Mutating a minibinder against a DUF305 protein

The target is a DUF305 domain-containing protein from Pseudomonadota.

Target sequence: MRSIRSTFICACLLPFFTVGAQAHDHAALPVTHGTPEAAFMQDNQVAMDKMMAGMAIKPAGNIDEDFLAMMASHHQGAIDMAMAELRYGTHPQLRRIAQEIIVTQQQEITAMYQALGKPLPPSQPAPDQITPVSQPVP

Starting binder sequence: SPEDEKALREFLEAFADLERAAASGDGKKFKEALINAVEKYQGLSPEDKKPGAYMIFFFLFFVQ

Predicted starting complex, target first:
């Protein structure tokens, strides 16, 4: 029974490794500024780098506050990647899922701050504005 | 290199501990294991950091 739960968790992780591995396995893509794919991939890389830097906290002797700092960074990374889908993606169902991710991850950040009795961080208007670069709204 | 292999083993052990802590339902163990996994991540080579970062990101995304 324990293996089924571990297998389920691992199975969810394996397909997402192919995203990083595929980027690694390809010859260096010709990166041209302004192409939606190149901009999307760069936004994802920026989001991941920022997330991992923010998760590399210096332990402060309070595990719950350390957890908040780490998980807020994680959630912001998910938001940033979902916003990249809204900037450059064209599939309506994936764009709707990206919007749902943004909303739910933001709500969880707020809930974690409230759980620890901390003042809420300033509300962030969409910092990169969800403005279509060259996006038809099908 | 032997240093990079040791760092990778330490990270993979920390990640496995994180998986077990999540499965246990013990929130304190989960928090401690997560802190340790991110710490071991910092010791990874640049080549290993990229897949390591995705492992942590997607694990947390789907565990929550």
């Amino acid at each position: 029974m324990r293996s089924i739960r571990s297998t389920f968790i691992c199975a969810c992780l394996l397909p997402f490794f192919t995203v990083g591995a595929q980027a690694h396995d390809h010859a260096a893509l010709p990166v041209t500024h302004g192409t939606p794919e190149a901009a999307f991939m760069q936004d994802n890389q920026v989001a991941m780098d920022k997330m991992m830097a923010g998760m590399a906290i210096k332990p402060a002797g309070n595990i719950d506050e350390d957890f908040l700092a780490m998980m807020a960074s994680h959630h912001q990374g998910a938001i940033d990647m979902a916003m990249a889908e809204l900037r450059y993606g064209t599939h309506p169902q994936l764009r709707r899922i990206a919007q749902e991710i943004i909303v739910t991850q933001q709500q969880e950040i707020t809930a974690m701050y409230q759980a620890l009795g901390k003042p809420l961080p300033p509300s962030q208007p969409a910092p990169d504005q969800i403005t279509p670069v060259s996006q038809p709204v099908p | 290199s032997p240093e990079d292999e040791k760092a990778l083993r330490e990270f993979l052990e920390a990640f496995a501990d994180l998986e077990r802590a999540a499965a246990s339902g013990d929130g304190k163990k989960f928090k401690e294991a997560l802190i340790n996994a991110v710490e071991k991540y910092q010791g990874l080579s640049p080549e290993d950091k990229k897949p390591g970062a995705y492992m942590i990101f997607f694990f947390l995304f789907f565990v929550q």

All structures and binding effects described here are computed predictions, and none has been measured.

The first step is V38Y. Val38, on the binder's second helix, rests against the target's Met55, Ala56 and Met70. True or false: V38Y strengthens binding?

Prediction: False; binding gets weaker. The variant has no reliable bound structure, perhaps because tyrosine is too bulky for this spot. The starting design remains the parent, the best design so far.

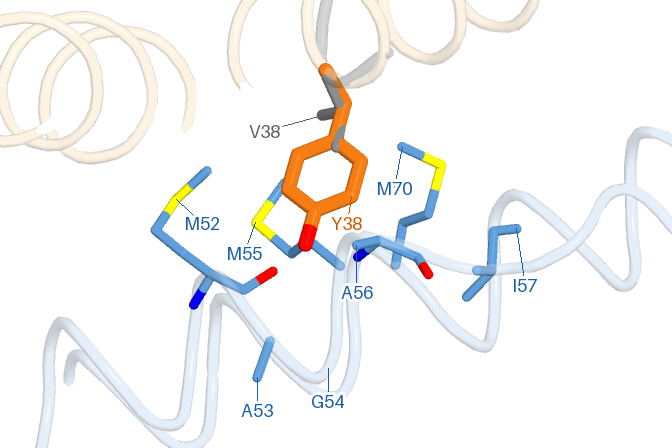
V38Y laid onto the parent's pose, with the old side chain gray, the new one orange and target residues, including Met55, Ala56 and Met70, blue. The close-ups each come from a single predicted structure, whose polar contacts are dashed; the text follows the consensus of the predictions, so the two can differ.

A53L changes a third-helix alanine that touches the target's Met52. Would dropping this mutation mean missing a better binder?

Prediction: No, drop it; binding declines. The binder's placement becomes uncertain, and there may be too little room here for leucine.

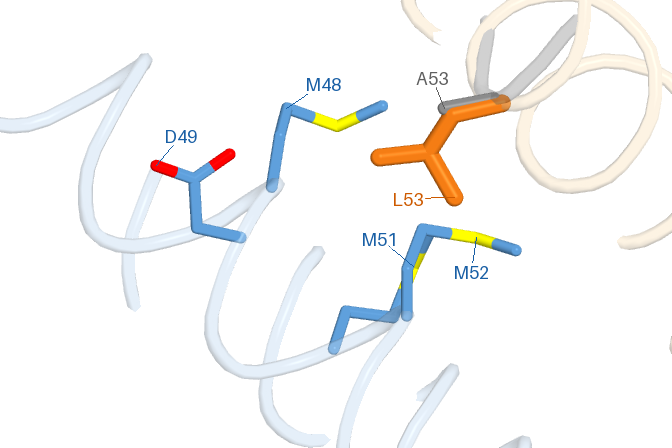
A53L laid onto the parent's pose, near target Met48, Met51 and Met52.

Q64A shortens the binder's last residue, which hydrogen-bonds to the target's His75. Does it cost us anything in binding?

Prediction: Yes, binding weakens, and no dependable pose emerges. Alanine's side chain cannot form a hydrogen bond, which may leave this end of the binder unanchored.

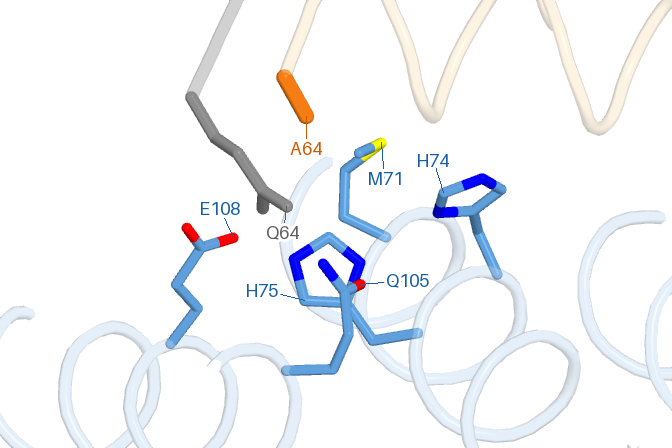
Q64A with target His74, His75 and Glu108.

F61W replaces a third-helix phenylalanine that lies against the target's His74 and makes a backbone hydrogen bond with it. True or false: F61W strengthens binding?

Prediction: True, binding improves greatly. Trp61 keeps both interactions and also reaches the target's Ala78, Ile101 and Gln105. The larger ring probably fills space that phenylalanine leaves open. Elsewhere, binder Phe15 and Phe59 lose contact with target Leu13 and Ile9, respectively. This variant becomes the parent.

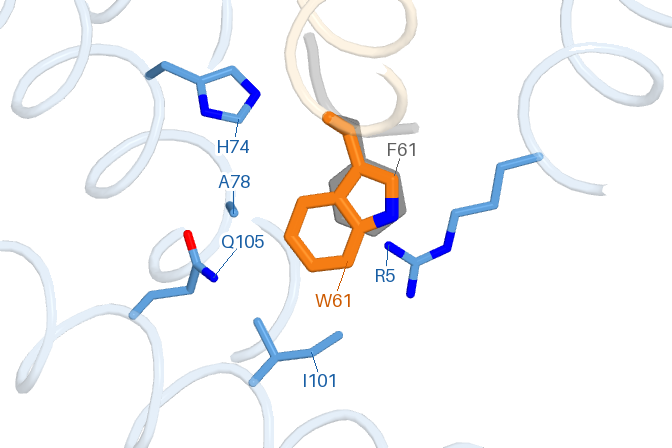
F61W with target His74, Ala78, Ile101 and Gln105.

One turn away, F57N changes a ring nestled among the target's Met48, Met51, His74, Ala78 and Met81, at a position with its own backbone hydrogen bond to His74. If we skip it, do we miss a better binder?

Prediction: No; binding declines sharply, with no well-defined complex. A small, polar asparagine is probably a poor substitute for a ring in this largely hydrophobic pocket.

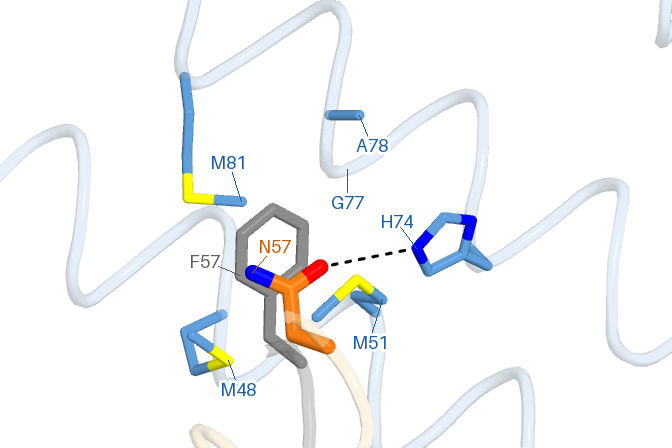
F57N with target Met48, Met51, His74 and Met81.

On the second helix, K31L replaces a lysine that, in the current parent, touches the target's Ile63 and forms a salt bridge with its Asp66. Is there a price in binding?

Prediction: No, there is a large gain. Leu31 contacts the target's Ile63, Asp66 and Phe67, suggesting that nonpolar packing is worth more here than the charge pair. K31L joins F61W in the parent.

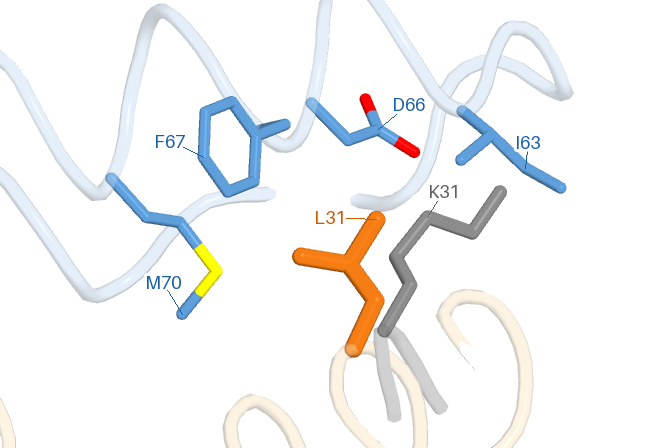
K31L with target Ile63, Asp66 and Phe67.

F58L alters a third-helix phenylalanine that has no consistent contact with the target in this parent. True or false: F58L tightens binding?

Prediction: False; binding is essentially unchanged. Leu58 finds no lasting partner either, and the parent keeps Phe58.

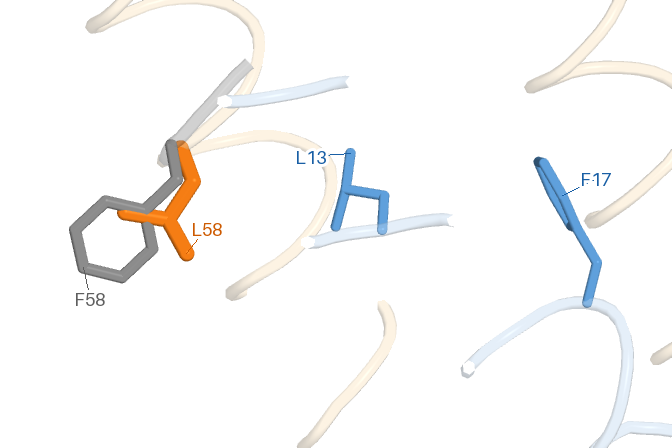
F58L with target Leu13 and Phe17.

Q42F replaces a second-helix glutamine that only grazes the target's Met52 and Ala56. Would leaving it out mean passing up a better binder?

Prediction: No, it binds about the same. Phe42 settles against both residues, but the added contact brings no clear benefit, so the mutation is not kept.

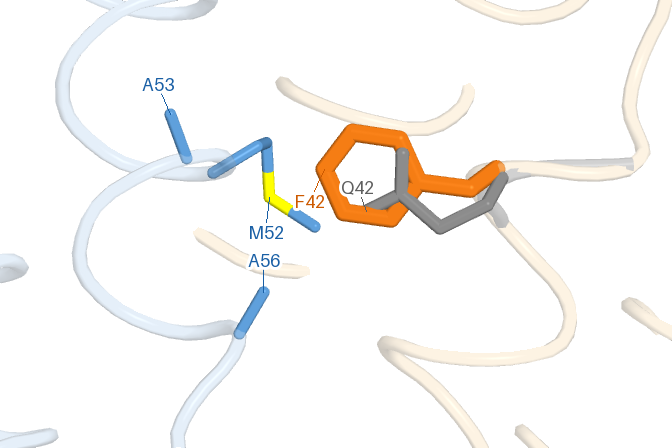
Q42F near target Met52 and Ala56, with the parent laid onto the variant's pose.

Next door, Y41H changes a tyrosine that leans on the target's Met52. Does this step cost any binding?

Prediction: No cost; binding holds. His41 meets the same methionine, so a smaller aromatic ring seems to suffice. With no clear gain, the parent retains Tyr41.

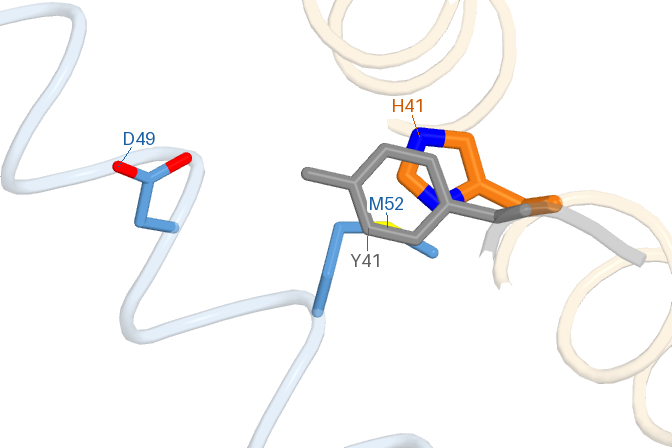
Y41H with target Asp49 and Met52.

G25R falls in a binder loop, where glycine makes no persistent contact with the target. True or false: G25R improves binding?

Prediction: False; binding stays about level. Arg25 does not engage the target either, and the parent is unchanged.

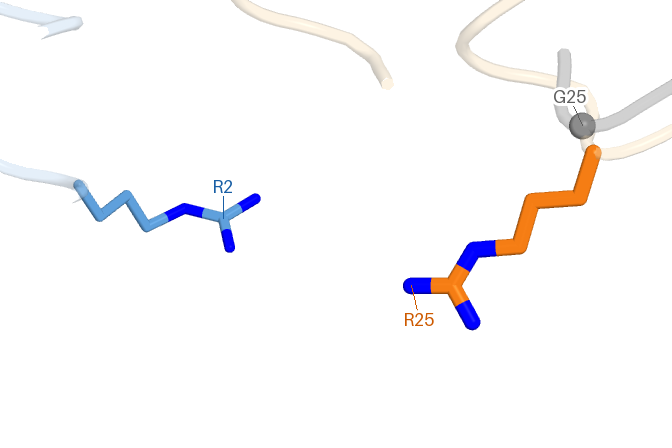
G25R with target Arg2.

Y54T replaces a third-helix tyrosine that spans the target's Met48 and Met81. Would we overlook a better binder by dropping it?

Prediction: No, drop it; binding falls steeply. Thr54 still touches Met48 but loses Met81, probably because it lacks the ring's reach and broad packing surface.

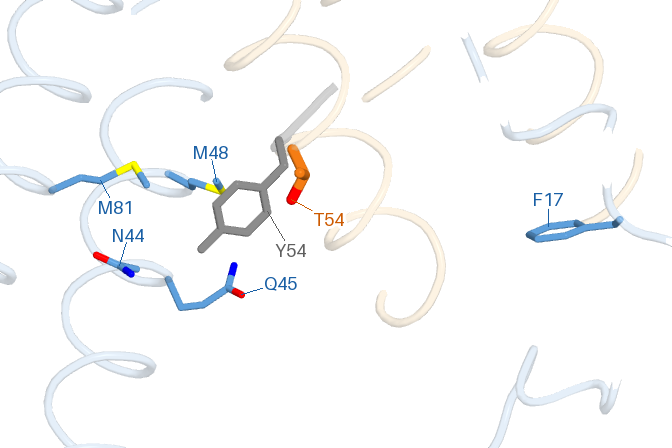
Y54T with target Gln45, Met48 and Met81.

Early in the third helix, E47I changes a glutamate that just brushes the target's His24. Do we give up any binding?

Prediction: No, binding is much the same. Ile47 touches target Ala27, and the binder's Met55 picks up target Leu13. These contacts appear to add little, and the mutation is not carried forward.

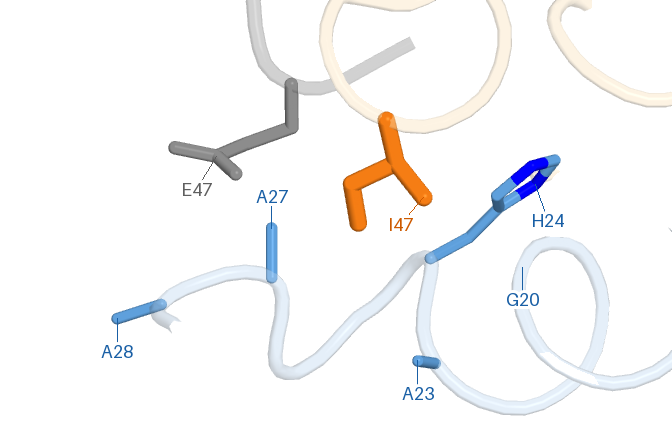
E47I with target His24 and Ala27.

Near the other end of that helix, F62D replaces a phenylalanine resting on the target's Ile9. True or false: F62D strengthens binding?

Prediction: True, binding improves. Asp62 still touches Ile9, while binder Leu8 and Asp48 gain contact with target Phe17, and binder Pro51 with target Phe16. The negative charge might suit the target's nearby Arg2 and Arg5, but no salt bridge appears, so the local contacts do not explain the gain. F62D enters the parent.

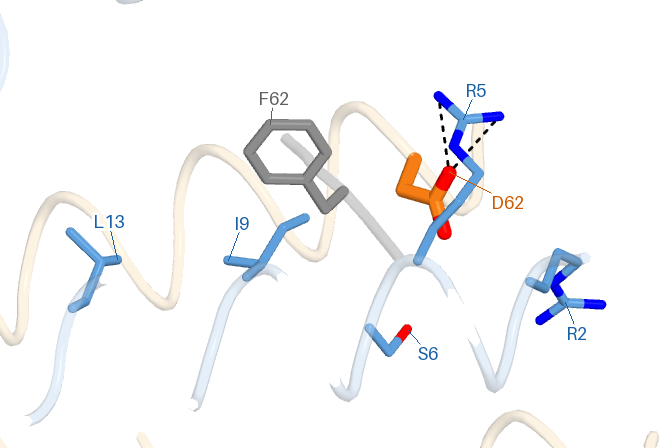
F62D with target Arg2, Arg5 and Ile9.

L60K changes a third-helix leucine seated against the target's Met55, Met71 and His74. Would setting it aside lose us a better binder?

Prediction: No; binding is far weaker, and the binder can no longer be placed reliably. Burying a charge beside two methionines is the likely problem.

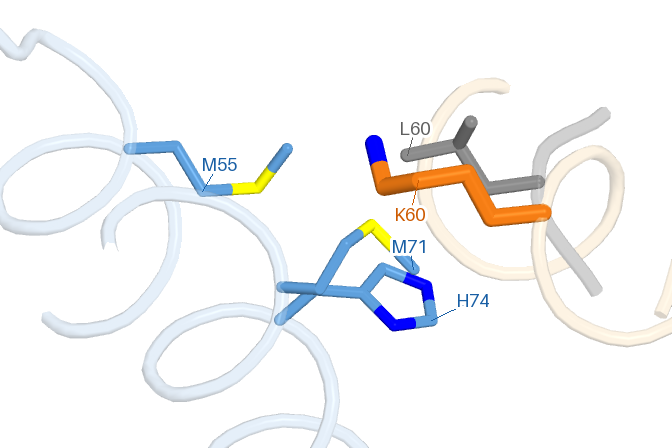
L60K with target Met55, Met71 and His74.

V63Y sits at the end of the third helix, where valine has no regular partner on the target. Does binding suffer?

Prediction: No, it holds. Tyr63 makes a backbone hydrogen bond with target Arg2, while binder Phe58 loses the contact it has with target Ile9 in the current parent. The effects may offset each other, and Val63 stays.

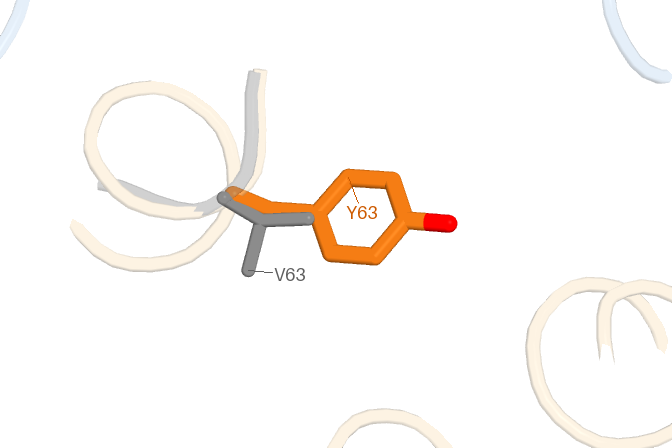
V63Y with the parent laid onto the variant's pose and no target residue close enough to draw.

Y41M returns to the binder tyrosine that lies against the target's Met52. True or false: Y41M makes binding stronger?

Prediction: False; binding gets much weaker, with no trustworthy pose. Since histidine is tolerated here, the position may need a flat, rigid ring that flexible methionine cannot supply.

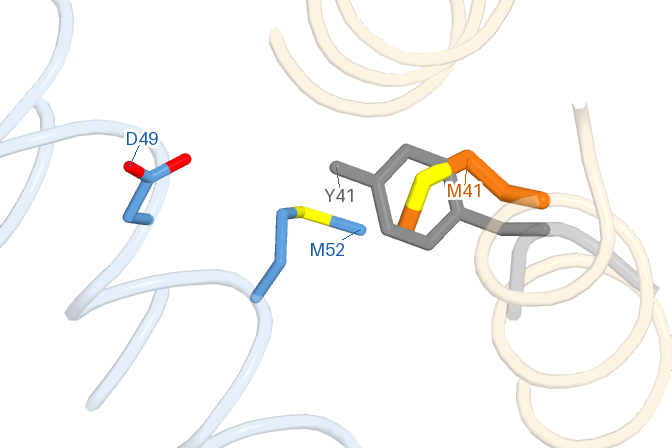
Y41M with target Asp49 and Met52.

V38M revisits the second-helix valine, which in this parent touches the target's Met52, Met55 and Ala56. Would dropping it mean missing a better binder?

Prediction: No, drop it; binding declines sharply. Met38 touches the same residues, and binder Ala53 gains target Met48. However, binder Asp48, Pro51 and Tyr54 lose target Phe17, Phe16 and Met81, respectively. Together with V38Y, this suggests that extra bulk here pushes the wider interface out of alignment.

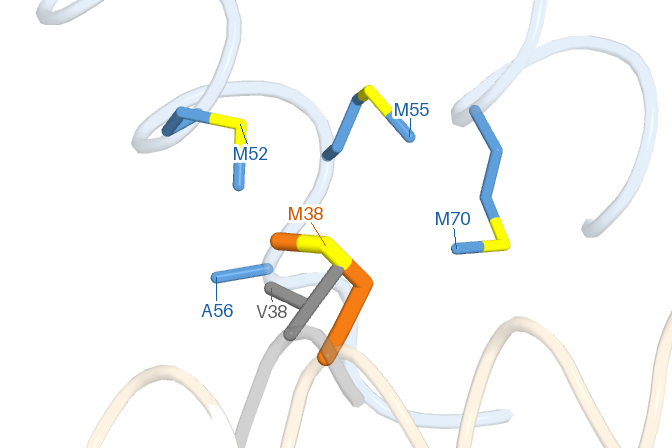
V38M with target Met52, Met55 and Ala56.

The best design overall carries K31L, F61W and F62D. Its interface is modelled with confidence, and it is predicted to bind far better than the start.

Final binder sequence: SPEDEKALREFLEAFADLERAAASGDGKKFLEALINAVEKYQGLSPEDKKPGAYMIFFFLWDVQ

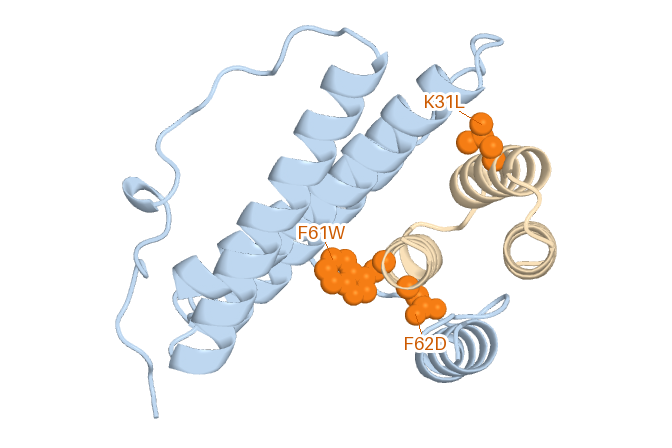
The whole final complex, with the target pale blue, the binder pale orange and the side chains changed by K31L, F61W and F62D as orange spheres.

So what does this target want? The predictions favor closely fitted hydrophobic side chains against its methionine-rich helices. On the binder's third helix, that means aromatic Tyr54 and Phe57 against target Met48 and Met81, nonpolar Leu60 against target Met55 and Met71, and a large Trp61 reaching from target His74 to Ile101. On the second helix, they favor leucine over lysine at position 31 and a ring, tyrosine or histidine, at 41. Polar residues suit the binder's tail, with aspartate at 62 and Gln64 hydrogen-bonding to target His75.

The predictions argue against enlarging the binder's Val38 or Ala53, putting small polar residues at 54 or 57, or placing a charge at 60. The mutations tried at binder positions 25, 42, 47, 58 and 63 leave predicted binding about the same, even when they add a contact.